Single substitutions in a minibinder against a Paraburkholderia surface-adhesin protein E-like domain

This site posed a mixed chemical problem: a binder had to cover exposed aromatic and aliphatic side chains while accommodating the polar loops and charged residues around them. The target was a surface-adhesin protein E-like domain-containing protein from Paraburkholderia, and the starting design was an 82-residue minibinder.

Target sequence: MLKKWAICAALFATAAVAYADAKWEVVSQNPTATFYVDTESITRTGQTVNVWTKAVNSTPRIQSGDQIATAYGLDHFVFNCADKSGALVSFARFDQTGATIQSLARKKYEMEAVAPDTPMAILLHRVCQ

Starting binder sequence: MEKIISNYKYFPVKVIGDDGSEKTIEIPNDVFKEPPASKKELKEVLKKALKKLGIDSPSILRQVVRKFYYRFFLGGLSEFAQ

Co-folded model of the target and the binder:
Amino acid sequence: MLKKWAICAALFATAAVAYADAKWEVVSQNPTATFYVDTESITRTGQTVNVWTKAVNSTPRIQSGDQIATAYGLDHFVFNCADKSGALVSFARFDQTGATIQSLARKKYEMEAVAPDTPMAILLHRVCQ
Amino acid sequence: MEKIISNYKYFPVKVIGDDGSEKTIEIPNDVFKEPPASKKELKEVLKKALKKLGIDSPSILRQVVRKFYYRFFLGGLSEFAQ
């Protein structure tokens, strides 16, 4: 609901909309993780959609290339709904106490075609409806 | 603009070597001065890093690239990738 985002922003006169009104919807789950979309974070400018997501591990886990166990992560994705492309713009991963393990923010990124039947396609279909 | 922020000195990566054995390769964390913008850039950076470690195997490079691609380009969706 794009108008709900605008209403929340107007009520607070700040960017607090993302803080106070996150609404996590499960869009994928397996035995080791649950992946959520913040439906209140979905913003559309023309064919471009921005969204924040959360992945929560059922047990904190050291992933390949890591040395500290991740409990959950927050991601910012962008999609182009016309050509069905997407990119990860930024992310942060947190341990069980909420401390930041690693974060990445891209100043430059390349949109990549989203292949059918991939995890990225699940998110694309949810936000480009 | 933000960089990759990490307390690690190395990224440990498990691979299957050309002889079929399981090996762990330790990629120095400073190979990524900035987040790679694309898979092509990621591959170029990792190929150079592996060469410095004495590794010139296309199979090992492919495995390492796949794991960093999942990590840097899929975020939490990497938990759902094949």

All structures and effects on binding came from computational prediction, and none was measured. Each variant carried one substitution in the binder and was compared with the template, the best design up to that point.

1. I5R replaced an isoleucine in the binder's first strand that only grazed target I101 and Q102. Predicted affinity was essentially unchanged, and the starting design remained the template. The arginine formed a salt bridge with target D95 and hydrogen bonds to the backbone of T100 and I101, while binder F11 lost contact with target G65. Exposed polar pairs compete with water, which may explain why they brought no net gain.

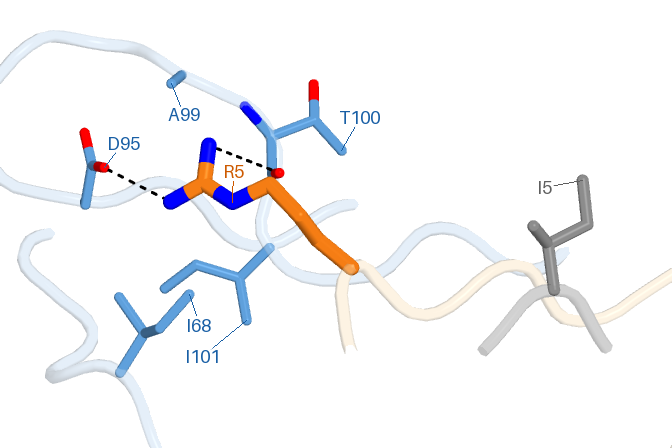
I5R near target D95, T100 and I101, with the old binder laid onto the new pose; in the close-ups, the old side chain is gray, the new one orange and target residues blue. The close-ups each come from a single predicted structure, whose polar contacts are dashed; the description keeps to bonds found in a majority of the models.

2. L77A shortened a leucine in the binder's third helix that lay against target F35, F77, P119 and M120. The modelled interaction got weaker, and the leucine was kept. Alanine reached only F35, and binder F11 again left target G65. A methyl group was probably too small to cover this hydrophobic patch between the target's strands and helix.

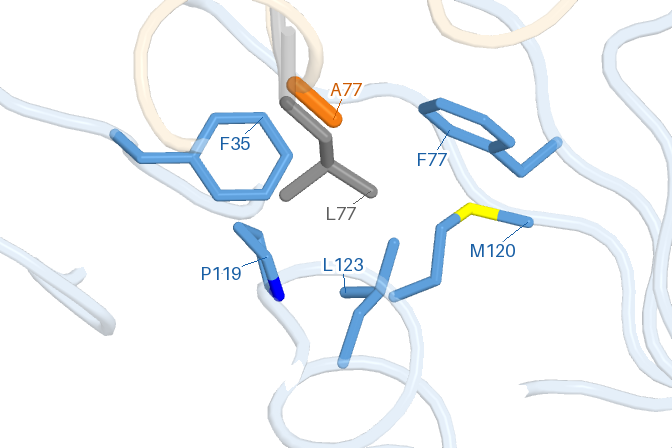
L77A with target F35, F77, P119, M120 and L123.

3. In the same helix, F80K replaced a ring that contacted target S28, Q29, N30, A33, T34, F35 and P119. Predicted affinity fell sharply, and the variant was discarded. The complex could not be modelled with confidence, so no lysine contacts could be assigned. A flexible, charged chain was presumably a poor substitute for a flat ring spanning so much of the site.

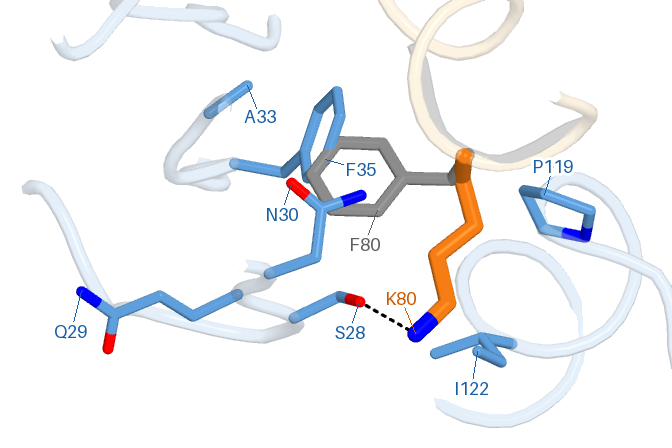
F80K with target S28, Q29, N30, A33, F35 and P119.

4. P12T changed a proline in the binder's second strand that rested on target G65 and shared a backbone hydrogen bond with it. Predicted affinity rose, and this variant became the template. Threonine kept the backbone bond and added a hydrogen bond to target Q67, while binder E2 gained contacts with target R106, K107 and K108. Proline restricts the backbone and lacks an amide hydrogen, so its removal may have let the strand settle more favorably.

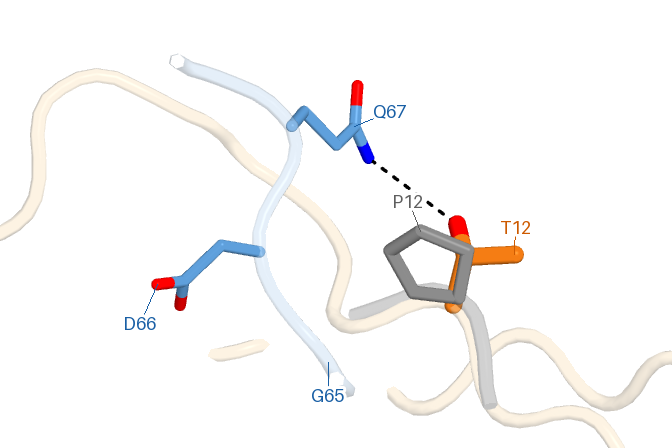
P12T with target G65, D66 and Q67.

5. I4F placed an aromatic ring in the binder's first strand, where isoleucine touched target L104. The substitution was computed to be neutral and was not adopted. Phenylalanine reached target Q102 as well as L104, but binder P35 lost contact with target R106, and binder E41 came near the like-charged target E110. These changes may have offset one another.

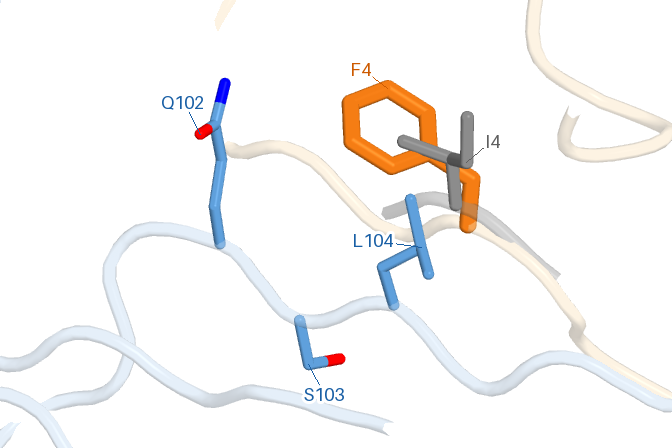
I4F with target Q102, S103 and L104.

6. F11V reduced a second-strand side chain that lay against target G65. The modelled interaction was about as strong as before, and the template stood. Valine still touched G65, suggesting that a large ring was unnecessary there. Binder Y8 gained contacts with target R93 and Q102, while binder T12 lost its hydrogen bond to target Q67, so that bond did not appear essential.

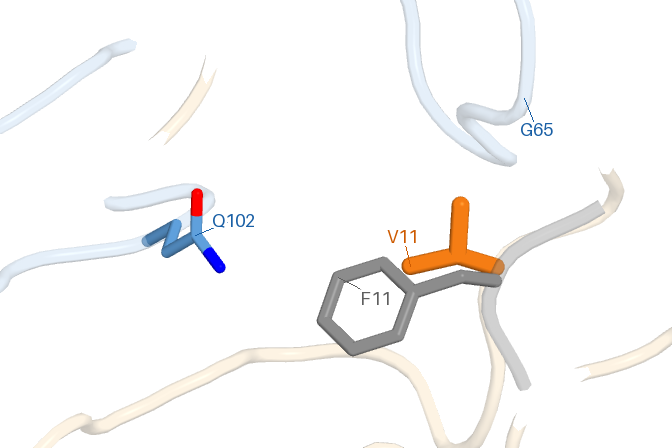
F11V with target G65 and Q102.

7. R71D reversed a charge in the binder's second helix. The arginine had hydrogen-bonded to target Q63 and formed a salt bridge with D66, but also pressed against the positively charged R93. Predicted affinity hardly moved, and the substitution was not retained. Aspartate made only marginal contact with target S64, G65 and F91. Relief from repulsion by R93 may have balanced the lost bonds.

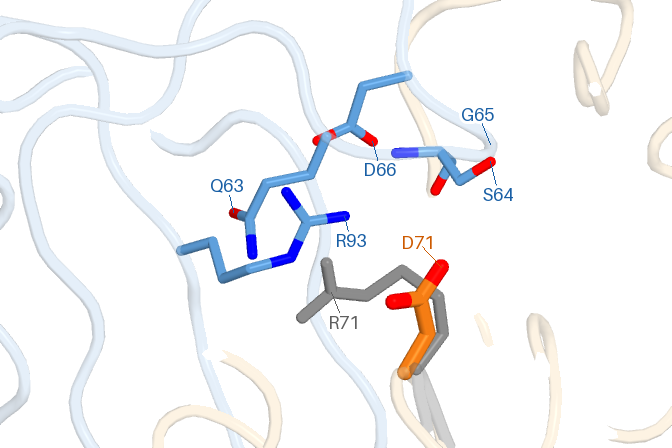
R71D with target Q63, S64, G65, D66 and R93.

8. A81G removed a methyl group near the binder's C terminus that just brushed target P119. It was expected neither to help nor to hurt, and alanine stayed. Glycine was similarly peripheral to P119, consistent with a position that contributed little to the interface.

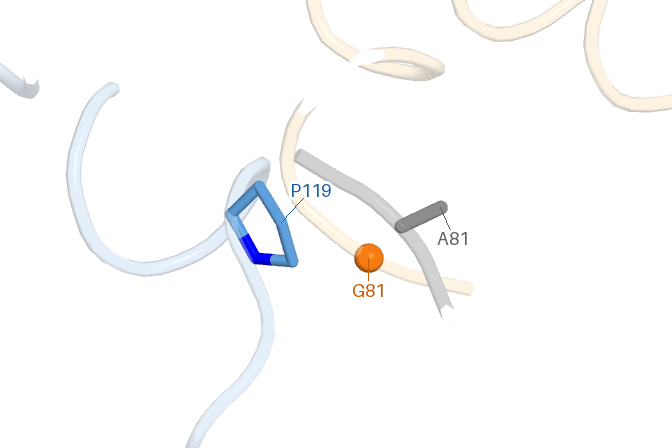
A81G beside target P119.

9. R71K changed the shape but kept the charge of the binder side chain that contacted target Q63, D66 and R93. This was computed to be favorable, and the new template carried both P12T and R71K. Lysine kept the D66 salt bridge, hydrogen-bonded to the backbone of target S64 and lay along G65. It remained near R93 but no longer pressed against it. Its slimmer end may have suited the space beside this loop better than arginine's broad guanidinium group.

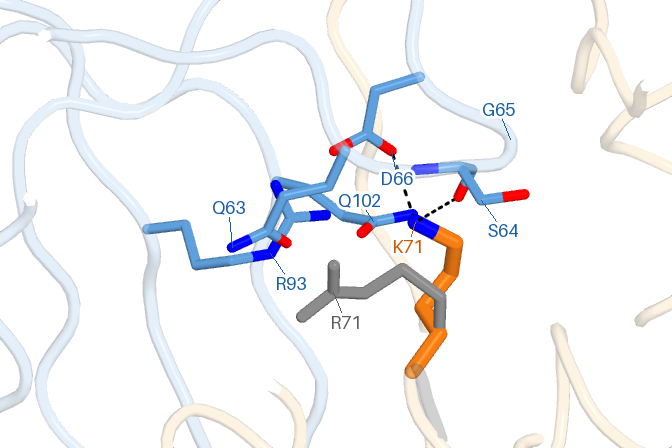
R71K with target Q63, S64, G65, D66, R93 and Q102.

10. K3S shortened a first-strand residue whose backbone was hydrogen-bonded to that of target A105. Predicted affinity was lower, so lysine was retained. Serine bonded to the A105 backbone, but the main-chain pairing there was lost. The backbone bond to target S103 passed from binder I5 to I4, and I4 lost contact with target L104. The strand appeared to have slipped into a less favorable alignment.

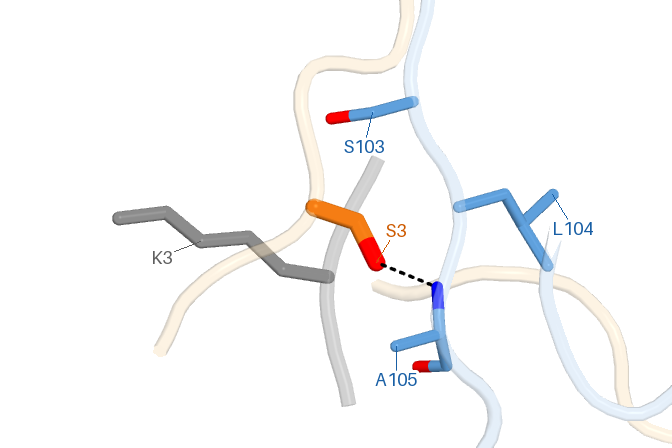
K3S with target S103, L104 and A105.

11. I5K introduced a positive charge where the binder's isoleucine now paired with target S103 through the backbone. There was no appreciable change in predicted affinity, and the template was kept. Lysine preserved the pairing, while binder K3 took the place of E2 against target K107. Together with the arginine variant, this suggested that side-chain identity mattered little at position 5.

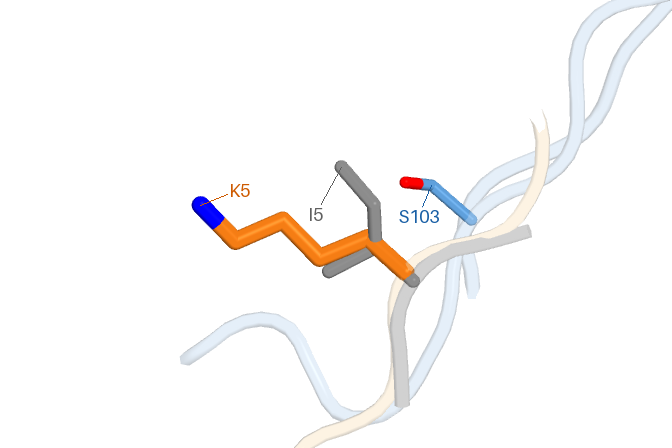
I5K beside target S103.

12. K3E reversed the charge of the binder residue paired with target A105. The substitution was expected to hurt and was dropped. Glutamate only skirted target S103, L104 and A105, and the backbone bond disappeared, as did contacts from binder E2 to target K107 and from binder Y8 to target I68. Both replacements of K3 thus disturbed the pairing, suggesting that lysine helped position the strand, although the contacts did not show how.

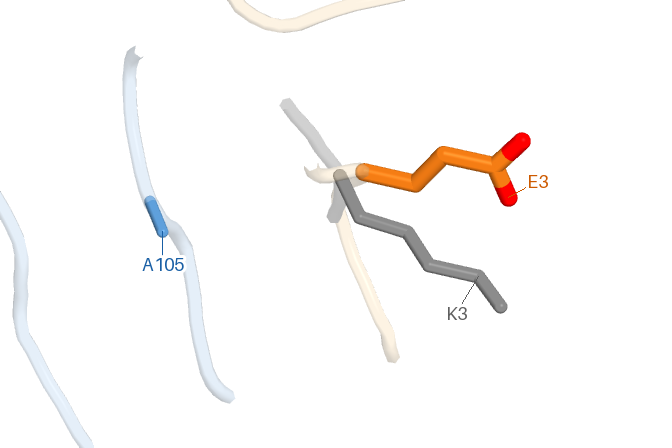
K3E beside target A105.

13. I4F was tested again, now alongside K71, with the isoleucine still resting on target L104. Predicted affinity stayed level, and the template did not change. The ring again touched target Q102 and L104. Binder Y8 and K71 gained contacts with Q102, but binder S6 lost its bond to that residue, K71 its bond to target S64, and P35 its contact with target R106. The extra bulk seemed merely to redistribute contacts.

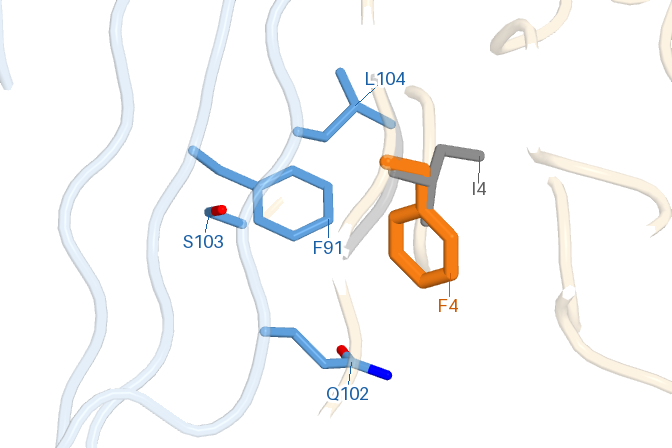
I4F with target F91, Q102, S103 and L104.

14. T12L exchanged a small polar side chain for a hydrophobic one at the binder position bonded to the backbone of target G65. The computed effect was negligible, and threonine remained. Leucine kept the backbone bond and leaned against target Q67, while binder K71 lost contact with G65. This supported the inference that the earlier gain owed more to removing proline than to adding a hydroxyl.

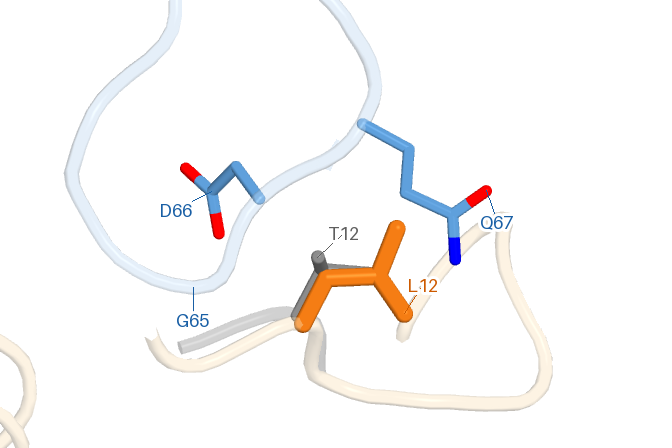
T12L with target G65, D66 and Q67.

15. K71H replaced the binder lysine that engaged target S64, G65 and D66 close to R93. The modelled interaction weakened, and lysine was kept. Histidine hydrogen-bonded to the S64 backbone and to target Q102, but lacked the salt bridge and the G65 contact. A shorter, largely neutral ring probably could not reproduce lysine's combination of reach and charge. Charge alone was not the explanation, since arginine and aspartate had fared alike.

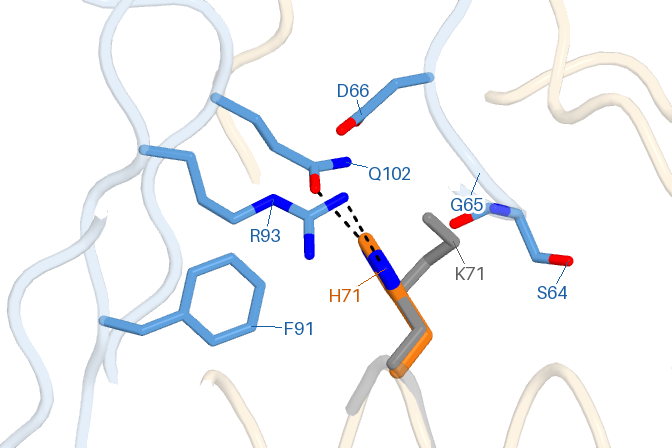
K71H with target S64, G65, D66, F91, R93 and Q102.

16. E2S shortened a residue near the binder's N terminus that lay against target R106 and K107 and hydrogen-bonded to the K108 backbone. Predicted affinity was about the same, and the substitution was not carried forward. Serine made a hydrogen bond to the K107 backbone instead, and binder N7 lost its bond to target T100. Despite the basic surroundings, a negative charge appeared dispensable here.

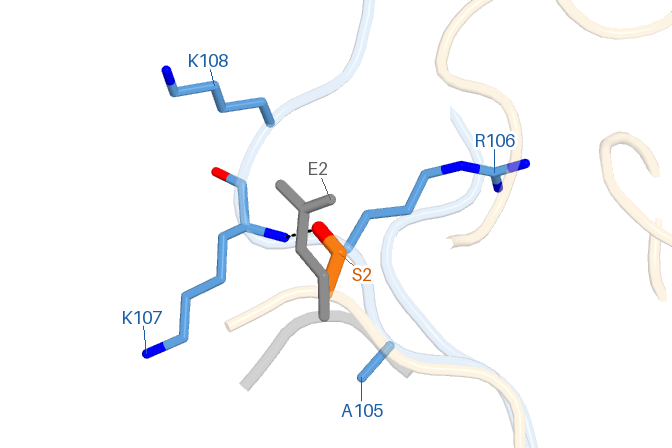
E2S with target A105, R106, K107 and K108.

17. F73Q put a polar amide in the binder's second helix, where a phenyl ring lay against target R106. This was computed to be strongly unfavorable, and the variant was set aside. Glutamine hydrogen-bonded to R106 but did not reproduce the packing. An aromatic face can cover arginine's aliphatic chain and attract its cation, and an exposed hydrogen bond was probably inadequate compensation.

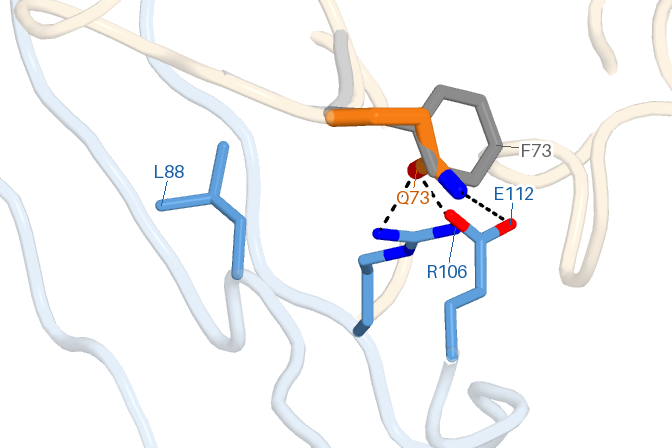
F73Q with target L88, R106 and E112.

18. E2Y introduced an aromatic ring in place of the binder glutamate that contacted target R106, K107 and K108. The modelled interaction got neither stronger nor weaker, and glutamate stayed. Tyrosine lay across target A105, R106 and K107 without the bond to K108. Acidic, small polar and aromatic residues were therefore all tolerated, as might be expected at a flexible chain end.

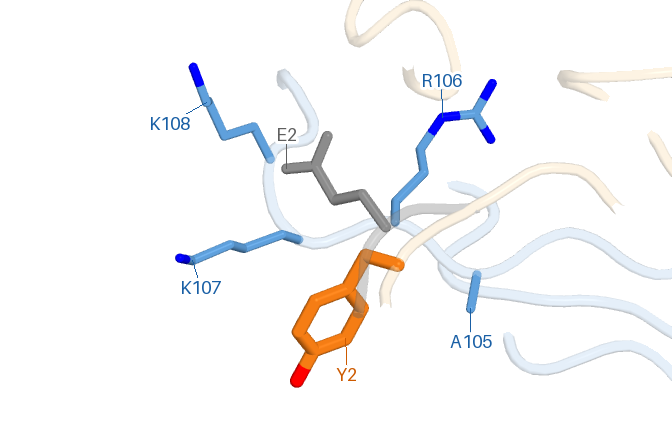
E2Y with target A105, R106, K107 and K108.

19. F73W enlarged the binder ring that rested on target R106. Predicted affinity fell, and phenylalanine was retained. Tryptophan still lay against R106, so the contacts did not explain the loss. Taken with the glutamine variant, the result suggested that the ring's size and shape mattered as well as its aromatic character.

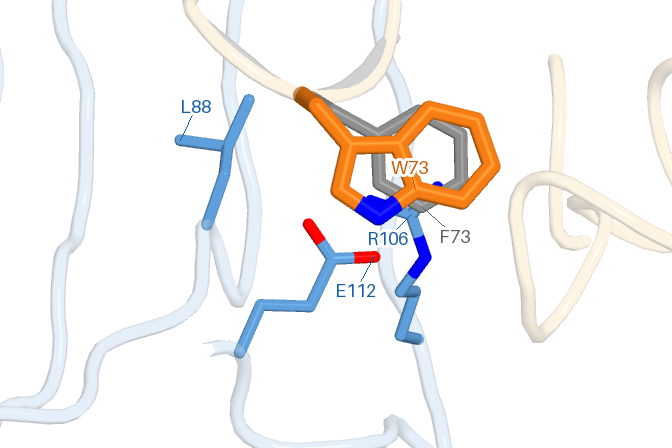
F73W with target L88, R106 and E112.

The best design was variant 9, which combined P12T and R71K. Its predicted affinity was much higher than that of the starting design, and its interface was modelled with confidence.

Final binder sequence: MEKIISNYKYFTVKVIGDDGSEKTIEIPNDVFKEPPASKKELKEVLKKALKKLGIDSPSILRQVVRKFYYKFFLGGLSEFAQ

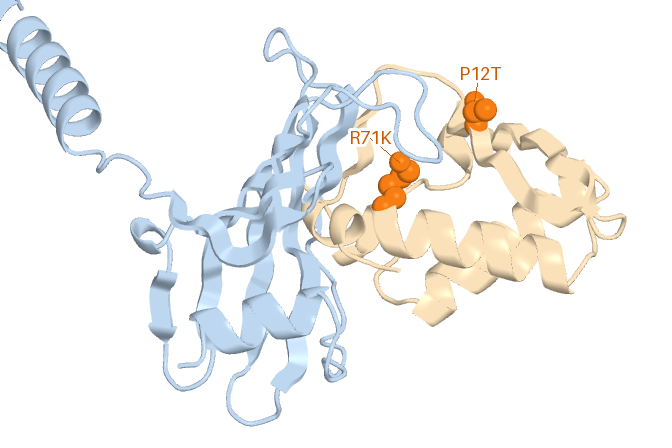
The final complex, with the target in pale blue, the binder in pale orange and the side chains that differ from the start as orange spheres.

The predictions favored a binder with three well-fitted nonpolar side chains: F80 across target S28–N30, A33–F35 and P119; L77 on target F35, F77, P119 and M120; and F73 against target R106. Lysine at 80 and glutamine at 73 were the costliest changes to avoid, followed by alanine at 77 and tryptophan at 73. Binder F72 also covered target F91 and L104, and binder E79 formed a salt bridge with target R61, but neither was varied.

Around these anchors, the predictions favored backbone pairing of the binder's first strand with target I101–A105, with lysine rather than serine or glutamate at position 3. Beside the target's S64–Q67 loop, they favored lysine at binder position 71, where it could reach D66, and threonine or leucine rather than proline at 12. Binder positions 2, 4, 5, 11 and 81 tolerated the substitutions tried, and added contacts there brought no predicted gain.